User: A tryptophan sits beside a phenylalanine in the site I am studying on a bacterial DUF7674 domain-containing protein.

The target sequence is: MIEASRMIPLLVEASPSFAGTWEEFQAEYADDPPIPYYIVLGSFARHLCDLLATGDHATLRRVFSVVERLHLEGDSFVQEAATVGLLEDLQNANMHGPGTSPDRFEPFLLPESARWWKKLHGFWREDRPLADD

The starting minibinder is: MEEEIREFLEELEEVVEAYREGKLTKKKAYRALQEILIALFARFFDFLHFKPFYKKVKLGEFIDDVDKLAEETEELVKAIRERLS

Co-folded model of the target and the binder:
């Protein structure tokens, strides 16, 4: 079971270039926990958009392998954060500049991530509750 | 379920109060409110009638108007409490 304290470290292992940003968050909240994980994941989503724009597909594949683990092995918070905190932010057009779009992440999604990616579209486009069934 | 929702609402009110009393900067208040609101909606996605507000939060529409975020958060808290009564 992957807990919240392991979530960001695992993503950093897949994409070491985010380590500096993660260290800044940890320092900022060292005396004022808890760390705002949804804010951190939004920052990580921008980082992934940068990787997509520069064509670092090897790093993206490593990251989405970790994301799949978060969906399959995470506790309830980590599973929610993987969907609402990361995948949803990647679908947000405001996250993307001229060189990227949400659909360009689709080839990197593994089966469980792809399932939640589709459920997010159902929530936003069809007013379907975002639930696991 | 209702008890967990009430805990989220209390956290939101505490942040709004601390912000208005000058105990939190705009940056800290924004991040705290956004974190709690997203967690609330992530746990209880059956709040579809609040989807327009959730969208504003997720799109960062309040980043430059934290006073408005605090005001709309209070309106949300009141509306949810009325539904729980």
């Amino acid at each position: 079971m992957i807990e919240a304290s392991r979530m960001i470290p695992l993503l950093v292992e897949a994409s070491p270039s985010f380590a500096g940003t993660w260290e800044e968050f940890q320092a900022e909240y060292a005396d004022d926990p808890p760390i705002p994980y949804y804010i951190v994941l939004g920052s990580f989503a921008r980082h992934l958009c940068d990787l997509l724009a520069t064509g670092d597909h090897a790093t993206l594949r490593r990251v989405f392998s970790v994301v799949e683990r978060l969906h399959l092995e995470g506790d309830s918070f980590v599973q929610e954060a993987a969907t609402v905190g990361l995948l949803e932010d990647l679908q947000n057009a405001n996250m993307h500049g001229p060189g990227t779009s949400p659909d360009r992440f689709e080839p990197f999604l593994l089966p469980e991530s792809a399932r939640w990616w589709k459920k997010l579209h159902g929530f936003w486009r069809e007013d379907r509750p975002l639930a696991d069934d | 379920m209702e008890e967990e929702i009430r805990e989220f609402l209390e956290e939101l009110e505490e942040v709004v109060e601390a912000y208005r009393e000058g105990k939190l900067t705009k940056k800290k208040a924004y991040r705290a409110l956004q974190e709690i609101l997203i967690a609330l909606f992530a746990r209880f996605f059956d709040f579809l009638h609040f989807k327009p507000f959730y969208k504003k939060v997720k799109l960062g529409e309040f980043i430059d108007d934290v006073d408005k975020l605090a005001e709309e958060t209070e309106e949300l808290v009141k509306a949810i409490r009325e539904r729980l009564s």

How do the two meet?

Reply: The binder uses its second and third helices and the loop between them. All structures here, and all gains or losses in binding, come from computation rather than experiment. Each design makes one swap in the template, meaning the best design so far, and is compared with it.

User: What does R31Y do in the binder's second helix?

Reply: Arg31 forms a salt bridge with the target's Glu28 and rests against its Ile39. The swap is predicted to be harmful, so the starting design remains the template. Tyrosine keeps the Ile39 contact and loses the bridge, although that loss alone may not explain the result.

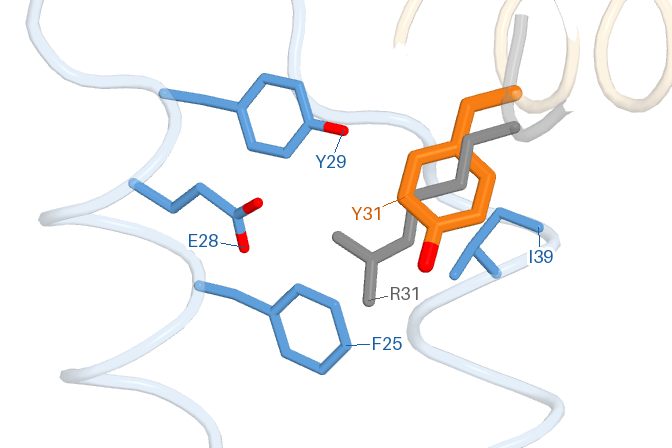
R31Y, with the old side chain in gray, the new one in orange, and target residues Phe25, Glu28, Tyr29 and Ile39 in blue. Each close-up shows one of several predicted models, with close polar atoms joined by dashes; a bond that most other predictions lack is treated as absent in the text.

User: What about E35F, one turn along?

Reply: Glu35 lies against the target's Pro36, Tyr37 and Tyr38, and hydrogen bonds to the backbone of Tyr37, Tyr38 and Ile39. The predicted effect is strongly negative, and the swap is dropped. No reliable bound arrangement emerges. A phenyl ring cannot replace a carboxylate as a partner for backbone NH groups, which is the likely cause.

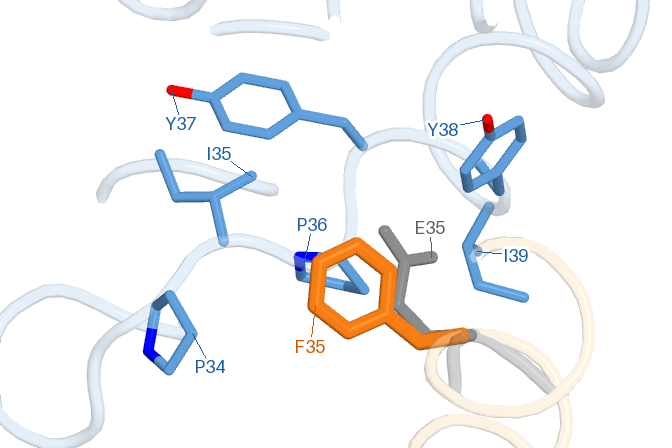
E35F laid onto the template's pose, near target residues Pro36, Tyr37, Tyr38 and Ile39.

User: And K58E, in the third helix?

Reply: Lys58 pairs with the target's Asp89, leans on Glu88 and hydrogen bonds to the backbone of Val84. Reversing its charge is predicted to be very harmful, so lysine stays. The binder can no longer be placed with confidence, probably because the new acid would face two target acids.

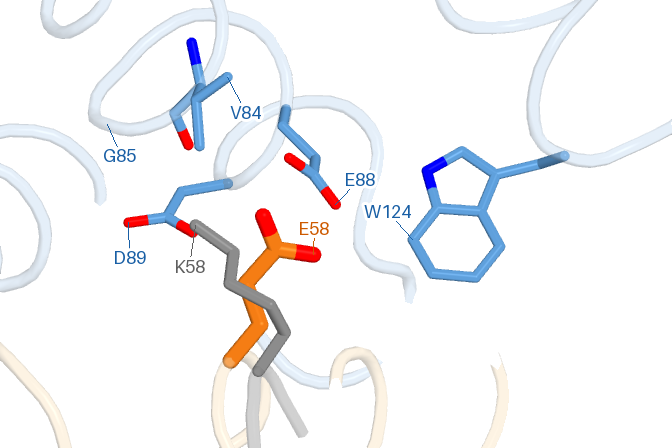
K58E superimposed on the template's pose, with target residues Val84, Glu88, Asp89 and Trp124.

User: How does E35M fare?

Reply: This again replaces the glutamate that holds the target backbone from Tyr37 to Ile39. The design is set aside, with a large negative predicted effect and an uncertain position on the target. Methionine is flexible and close to glutamate in length, so the problem it shares with phenylalanine seems to be the missing carboxylate more than bulk.

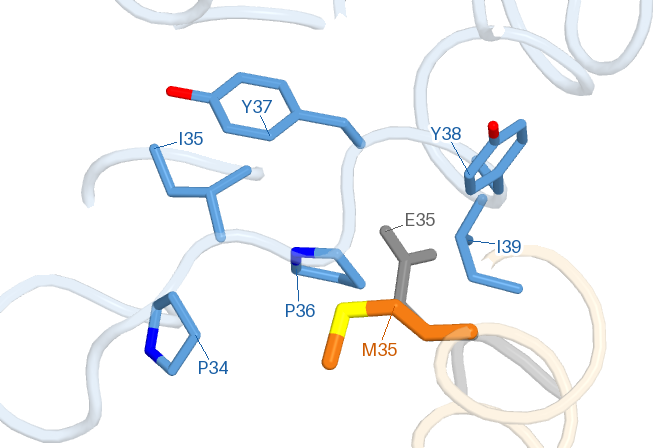
E35M laid onto the template's pose, beside target residues Pro36, Tyr37, Tyr38 and Ile39.

User: What happens with L59N?

Reply: Leu59, in the third helix, only grazes the target's Asn92 and Asn94. This swap is predicted to be helpful and enters the template. Asn59 hydrogen bonds to Asn92, suggesting that an amide suits this polar patch better than a hydrocarbon does.

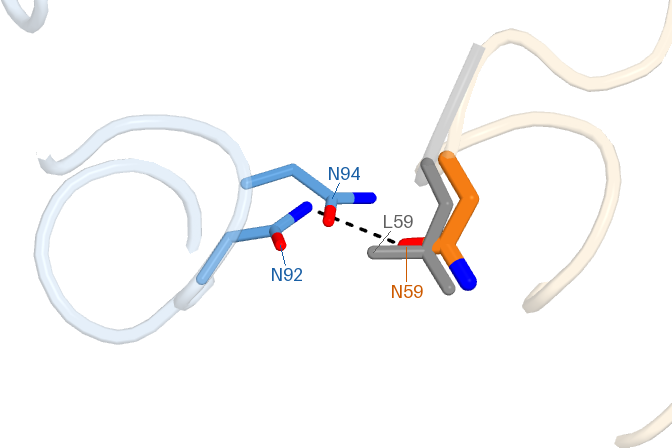
L59N with target residues Asn92 and Asn94.

User: What does Q34V do?

Reply: Gln34, in the second helix, sits against the target's Ile39. The predicted effect is positive, so the template now carries Q34V along with L59N. Valine also touches Ile39. Elsewhere, the binder's Ala42 gains contact with the target's Glu80, while its Phe45 loses the target's Val84. A compact nonpolar side chain is plausibly a better neighbor for isoleucine than a polar amide.

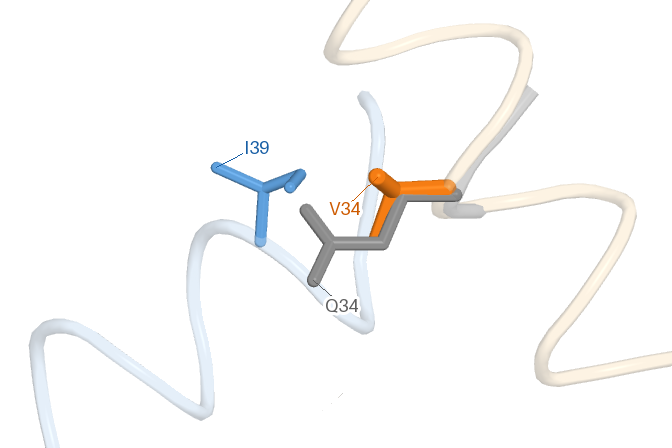
Q34V beside target residue Ile39.

User: How about R31H on this template?

Reply: Arg31 still bridges to the target's Glu28 and touches Ile39. Histidine is predicted to be harmless but brings no gain, so arginine stays. His31 keeps the Ile39 contact and hydrogen bonds to the target's Tyr29, perhaps trading one modest polar interaction for another.

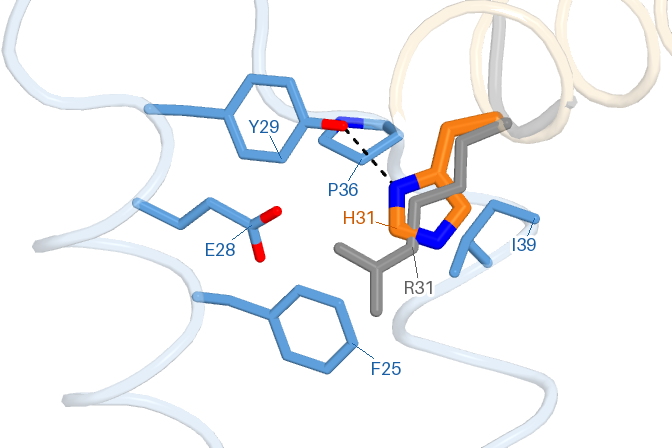
R31H among target residues Glu28, Tyr29, Pro36 and Ile39.

User: What follows from Y54L?

Reply: Tyr54, in the third helix, hydrogen bonds to the target's Glu88 and nestles against both Glu88 and Trp124. The swap is predicted to be very harmful and is not kept. Leucine reaches the target's Phe123 and Trp124 but loses Glu88, and the binder's Ala42 parts from the target's Glu80. Nonpolar contact alone appears insufficient where tyrosine supplies both a ring and a hydroxyl.

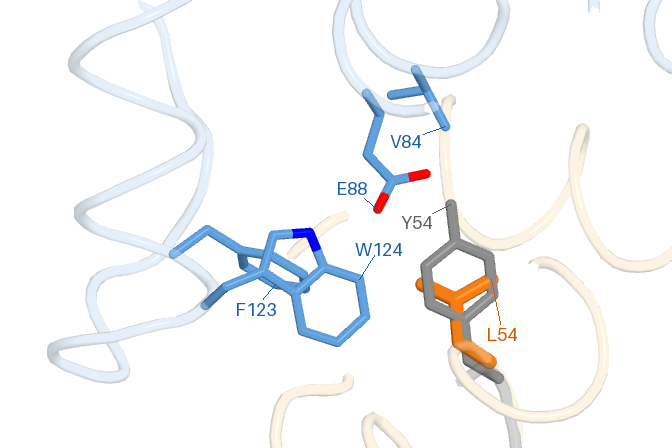
Y54L with target residues Val84, Glu88, Phe123 and Trp124.

User: And K51H, a turn earlier in that helix?

Reply: Lys51 lies along the target's Phe123 and Trp124, hydrogen bonds to the Phe123 backbone and forms a salt bridge with Asp127. Here the predicted effect is strongly negative, leaving the template unchanged. His51 makes no lasting target contact. The binder's Tyr54 also stops packing against the target's Glu88, though Lys58 picks up Trp124. Histidine probably lacks the reach and dependable positive charge that this spot favors.

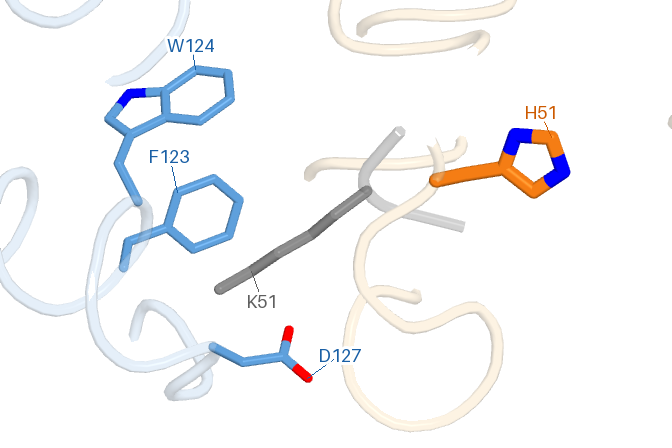
K51H near target residues Phe123, Trp124 and Asp127.

User: What does the same exchange do in the second helix, as K28H?

Reply: Lys28 touches the target's Glu28 and Tyr29 and pairs with Asp32. The predicted effect is neutral, and the template keeps lysine. His28 hydrogen bonds to Glu28 instead, so the Asp32 bridge seems replaceable.

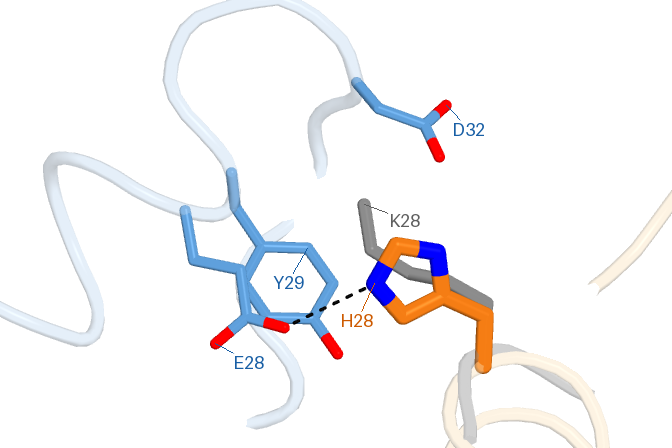
K28H with target residues Glu28, Tyr29 and Asp32.

User: How does R31V compare with the template?

Reply: It removes the arginine that contacts the target's Glu28 and Ile39. The swap is predicted to be harmless, with no advantage to carry forward. Valine meets the target's Pro36, while the binder's Asp46 gains hydrogen bonds to the target backbone at Leu130 and Ala131. These may offset what arginine provides.

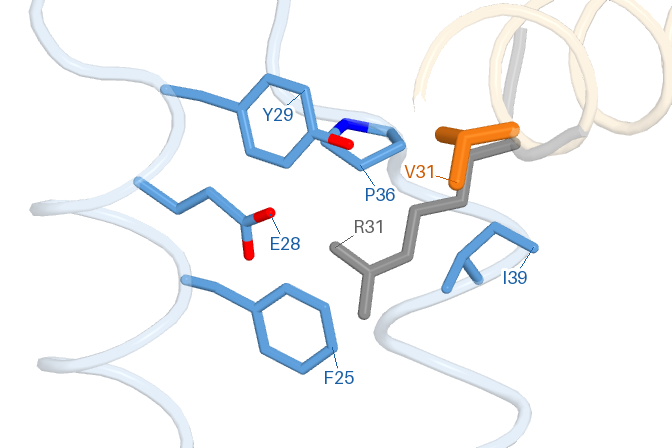
R31V among target residues Glu28, Tyr29, Pro36 and Ile39.

User: What about A39S?

Reply: Ala39, in the second helix, makes only glancing contact with the target's Tyr38 and Glu80. Predicted binding is essentially unchanged, so alanine remains. Serine brushes the same residues just as lightly, and its hydroxyl apparently finds no useful partner.

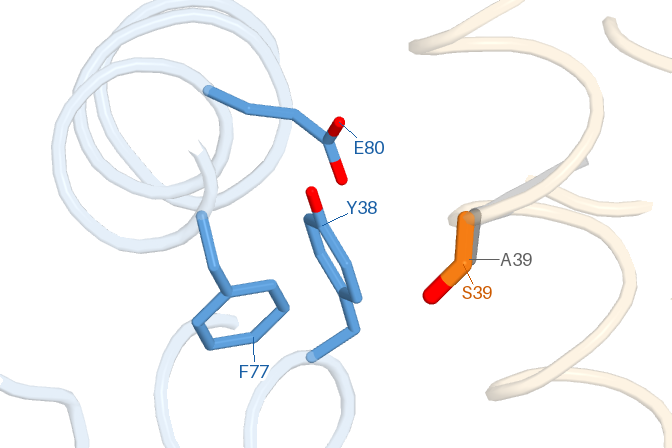
A39S with target residues Tyr38, Phe77 and Glu80.

User: What does K51I do?

Reply: It replaces the lysine that spans the target's Phe123, Trp124 and Asp127. Isoleucine is predicted to be harmful and is not adopted. It touches Phe123 and Asp127 without the salt bridge or backbone hydrogen bond, and the binder's Tyr54 loses Trp124. The binder's Lys55 now bonds to the Phe123 backbone and its Leu48 reaches the target's Pro129, which may partly cushion the loss of lysine's charged tip.

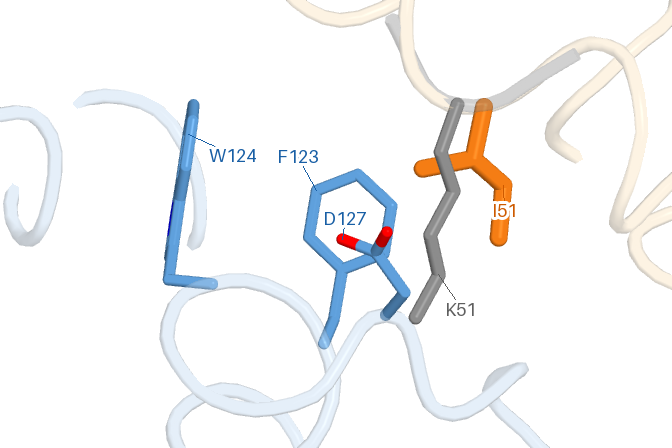
K51I beside target residues Phe123, Trp124 and Asp127.

User: And R31F?

Reply: The arginine in question links to the target's Glu28 and Ile39. Phenylalanine is predicted to be harmless, and the template stays as it is. The ring keeps Ile39, the binder's Phe45 regains the target's Val84, and its Asp46 bonds to the target backbone at Leu130. With histidine and valine also tolerated, this salt bridge looks dispensable. The contacts do not explain why tyrosine fares worse, though that design uses an earlier template.

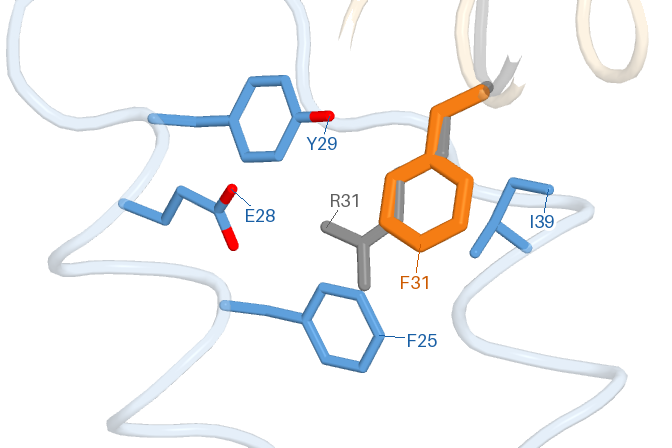
R31F with target residues Phe25, Glu28, Tyr29 and Ile39.

User: How does K51L fare?

Reply: Lys51 offers its carbon chain to the target's Phe123 and Trp124, and its amine to Asp127 and the Phe123 backbone. The predicted effect of leucine is strongly negative, so lysine is retained. No dependable complex emerges. Like isoleucine and histidine, leucine lacks a long arm ending in a firm positive charge, which probably underlies all three losses.

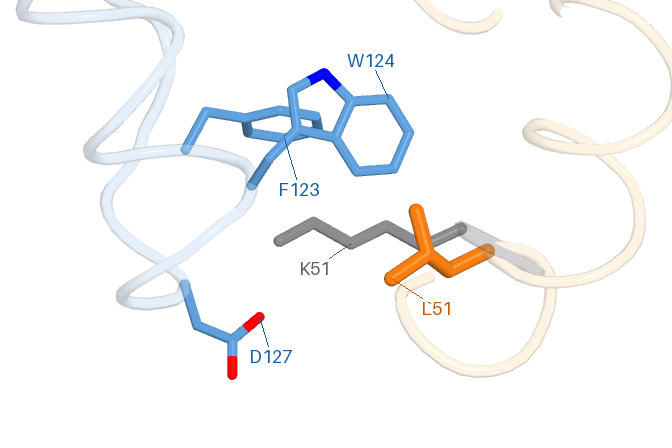
K51L superimposed on the template's pose, with target residues Phe123, Trp124 and Asp127.

User: What happens with E35D?

Reply: Glu35 rests on the target's Pro36, Tyr37 and Tyr38 and bonds to the backbone from Tyr37 to Ile39. Shortening it is predicted to be helpful, and the swap joins the template. Aspartate keeps the backbone bonds to Tyr37 and Tyr38, gives up the one to Ile39, and touches Pro36 and Tyr38. The binder's Ala39 now settles against Tyr38, and its Arg43 against the target's Glu80. The shorter acid may draw the helix closer while preserving the carboxylate that phenylalanine and methionine lack.

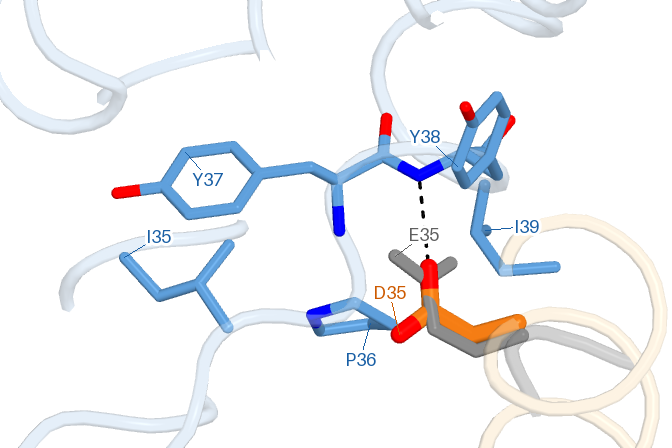
E35D with target residues Pro36, Tyr37, Tyr38 and Ile39.

User: Which design is best overall?

Reply: It is the one combining Q34V, E35D and L59N. It is predicted to bind far better than the start, and its interface is modelled with confidence.

Its sequence is: MEEEIREFLEELEEVVEAYREGKLTKKKAYRALVDILIALFARFFDFLHFKPFYKKVKNGEFIDDVDKLAEETEELVKAIRERLS

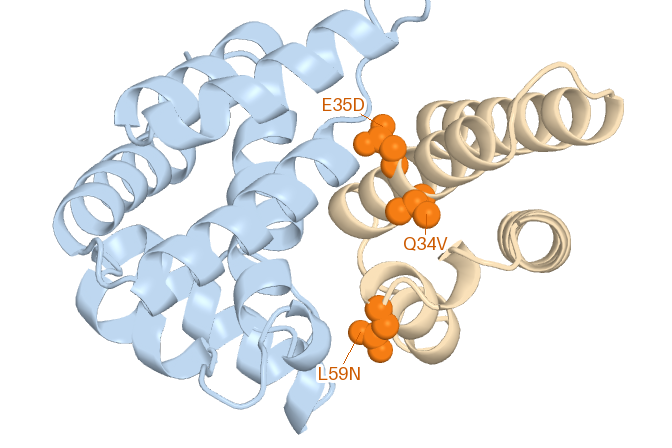
The whole final complex, with the target in pale blue, the binder in pale orange and the side chains that differ from the start as orange spheres.

User: What does this target want from a binder?

Reply: In the binder's second helix, the predictions favor an acid at position 35, preferably aspartate, to meet the target backbone at Tyr37 and Tyr38. Beside it, they favor a small nonpolar residue such as valine at 34, against the target's Ile39.

In the third helix, they favor lysine at 51 for the target's Phe123, Trp124 and Asp127, tyrosine at 54 for Glu88 and the same aromatic pair, and lysine at 58 for Glu88 and Asp89. Asparagine suits position 59, where it bonds to the target's Asn92 and Asn94 in the final model.

Binder positions 28, 31 and 39 look more forgiving, apart from tyrosine at 31. The predictions weigh most heavily against a nonpolar residue at 35, an acid at 58, leucine at 54 and giving up the lysine at 51.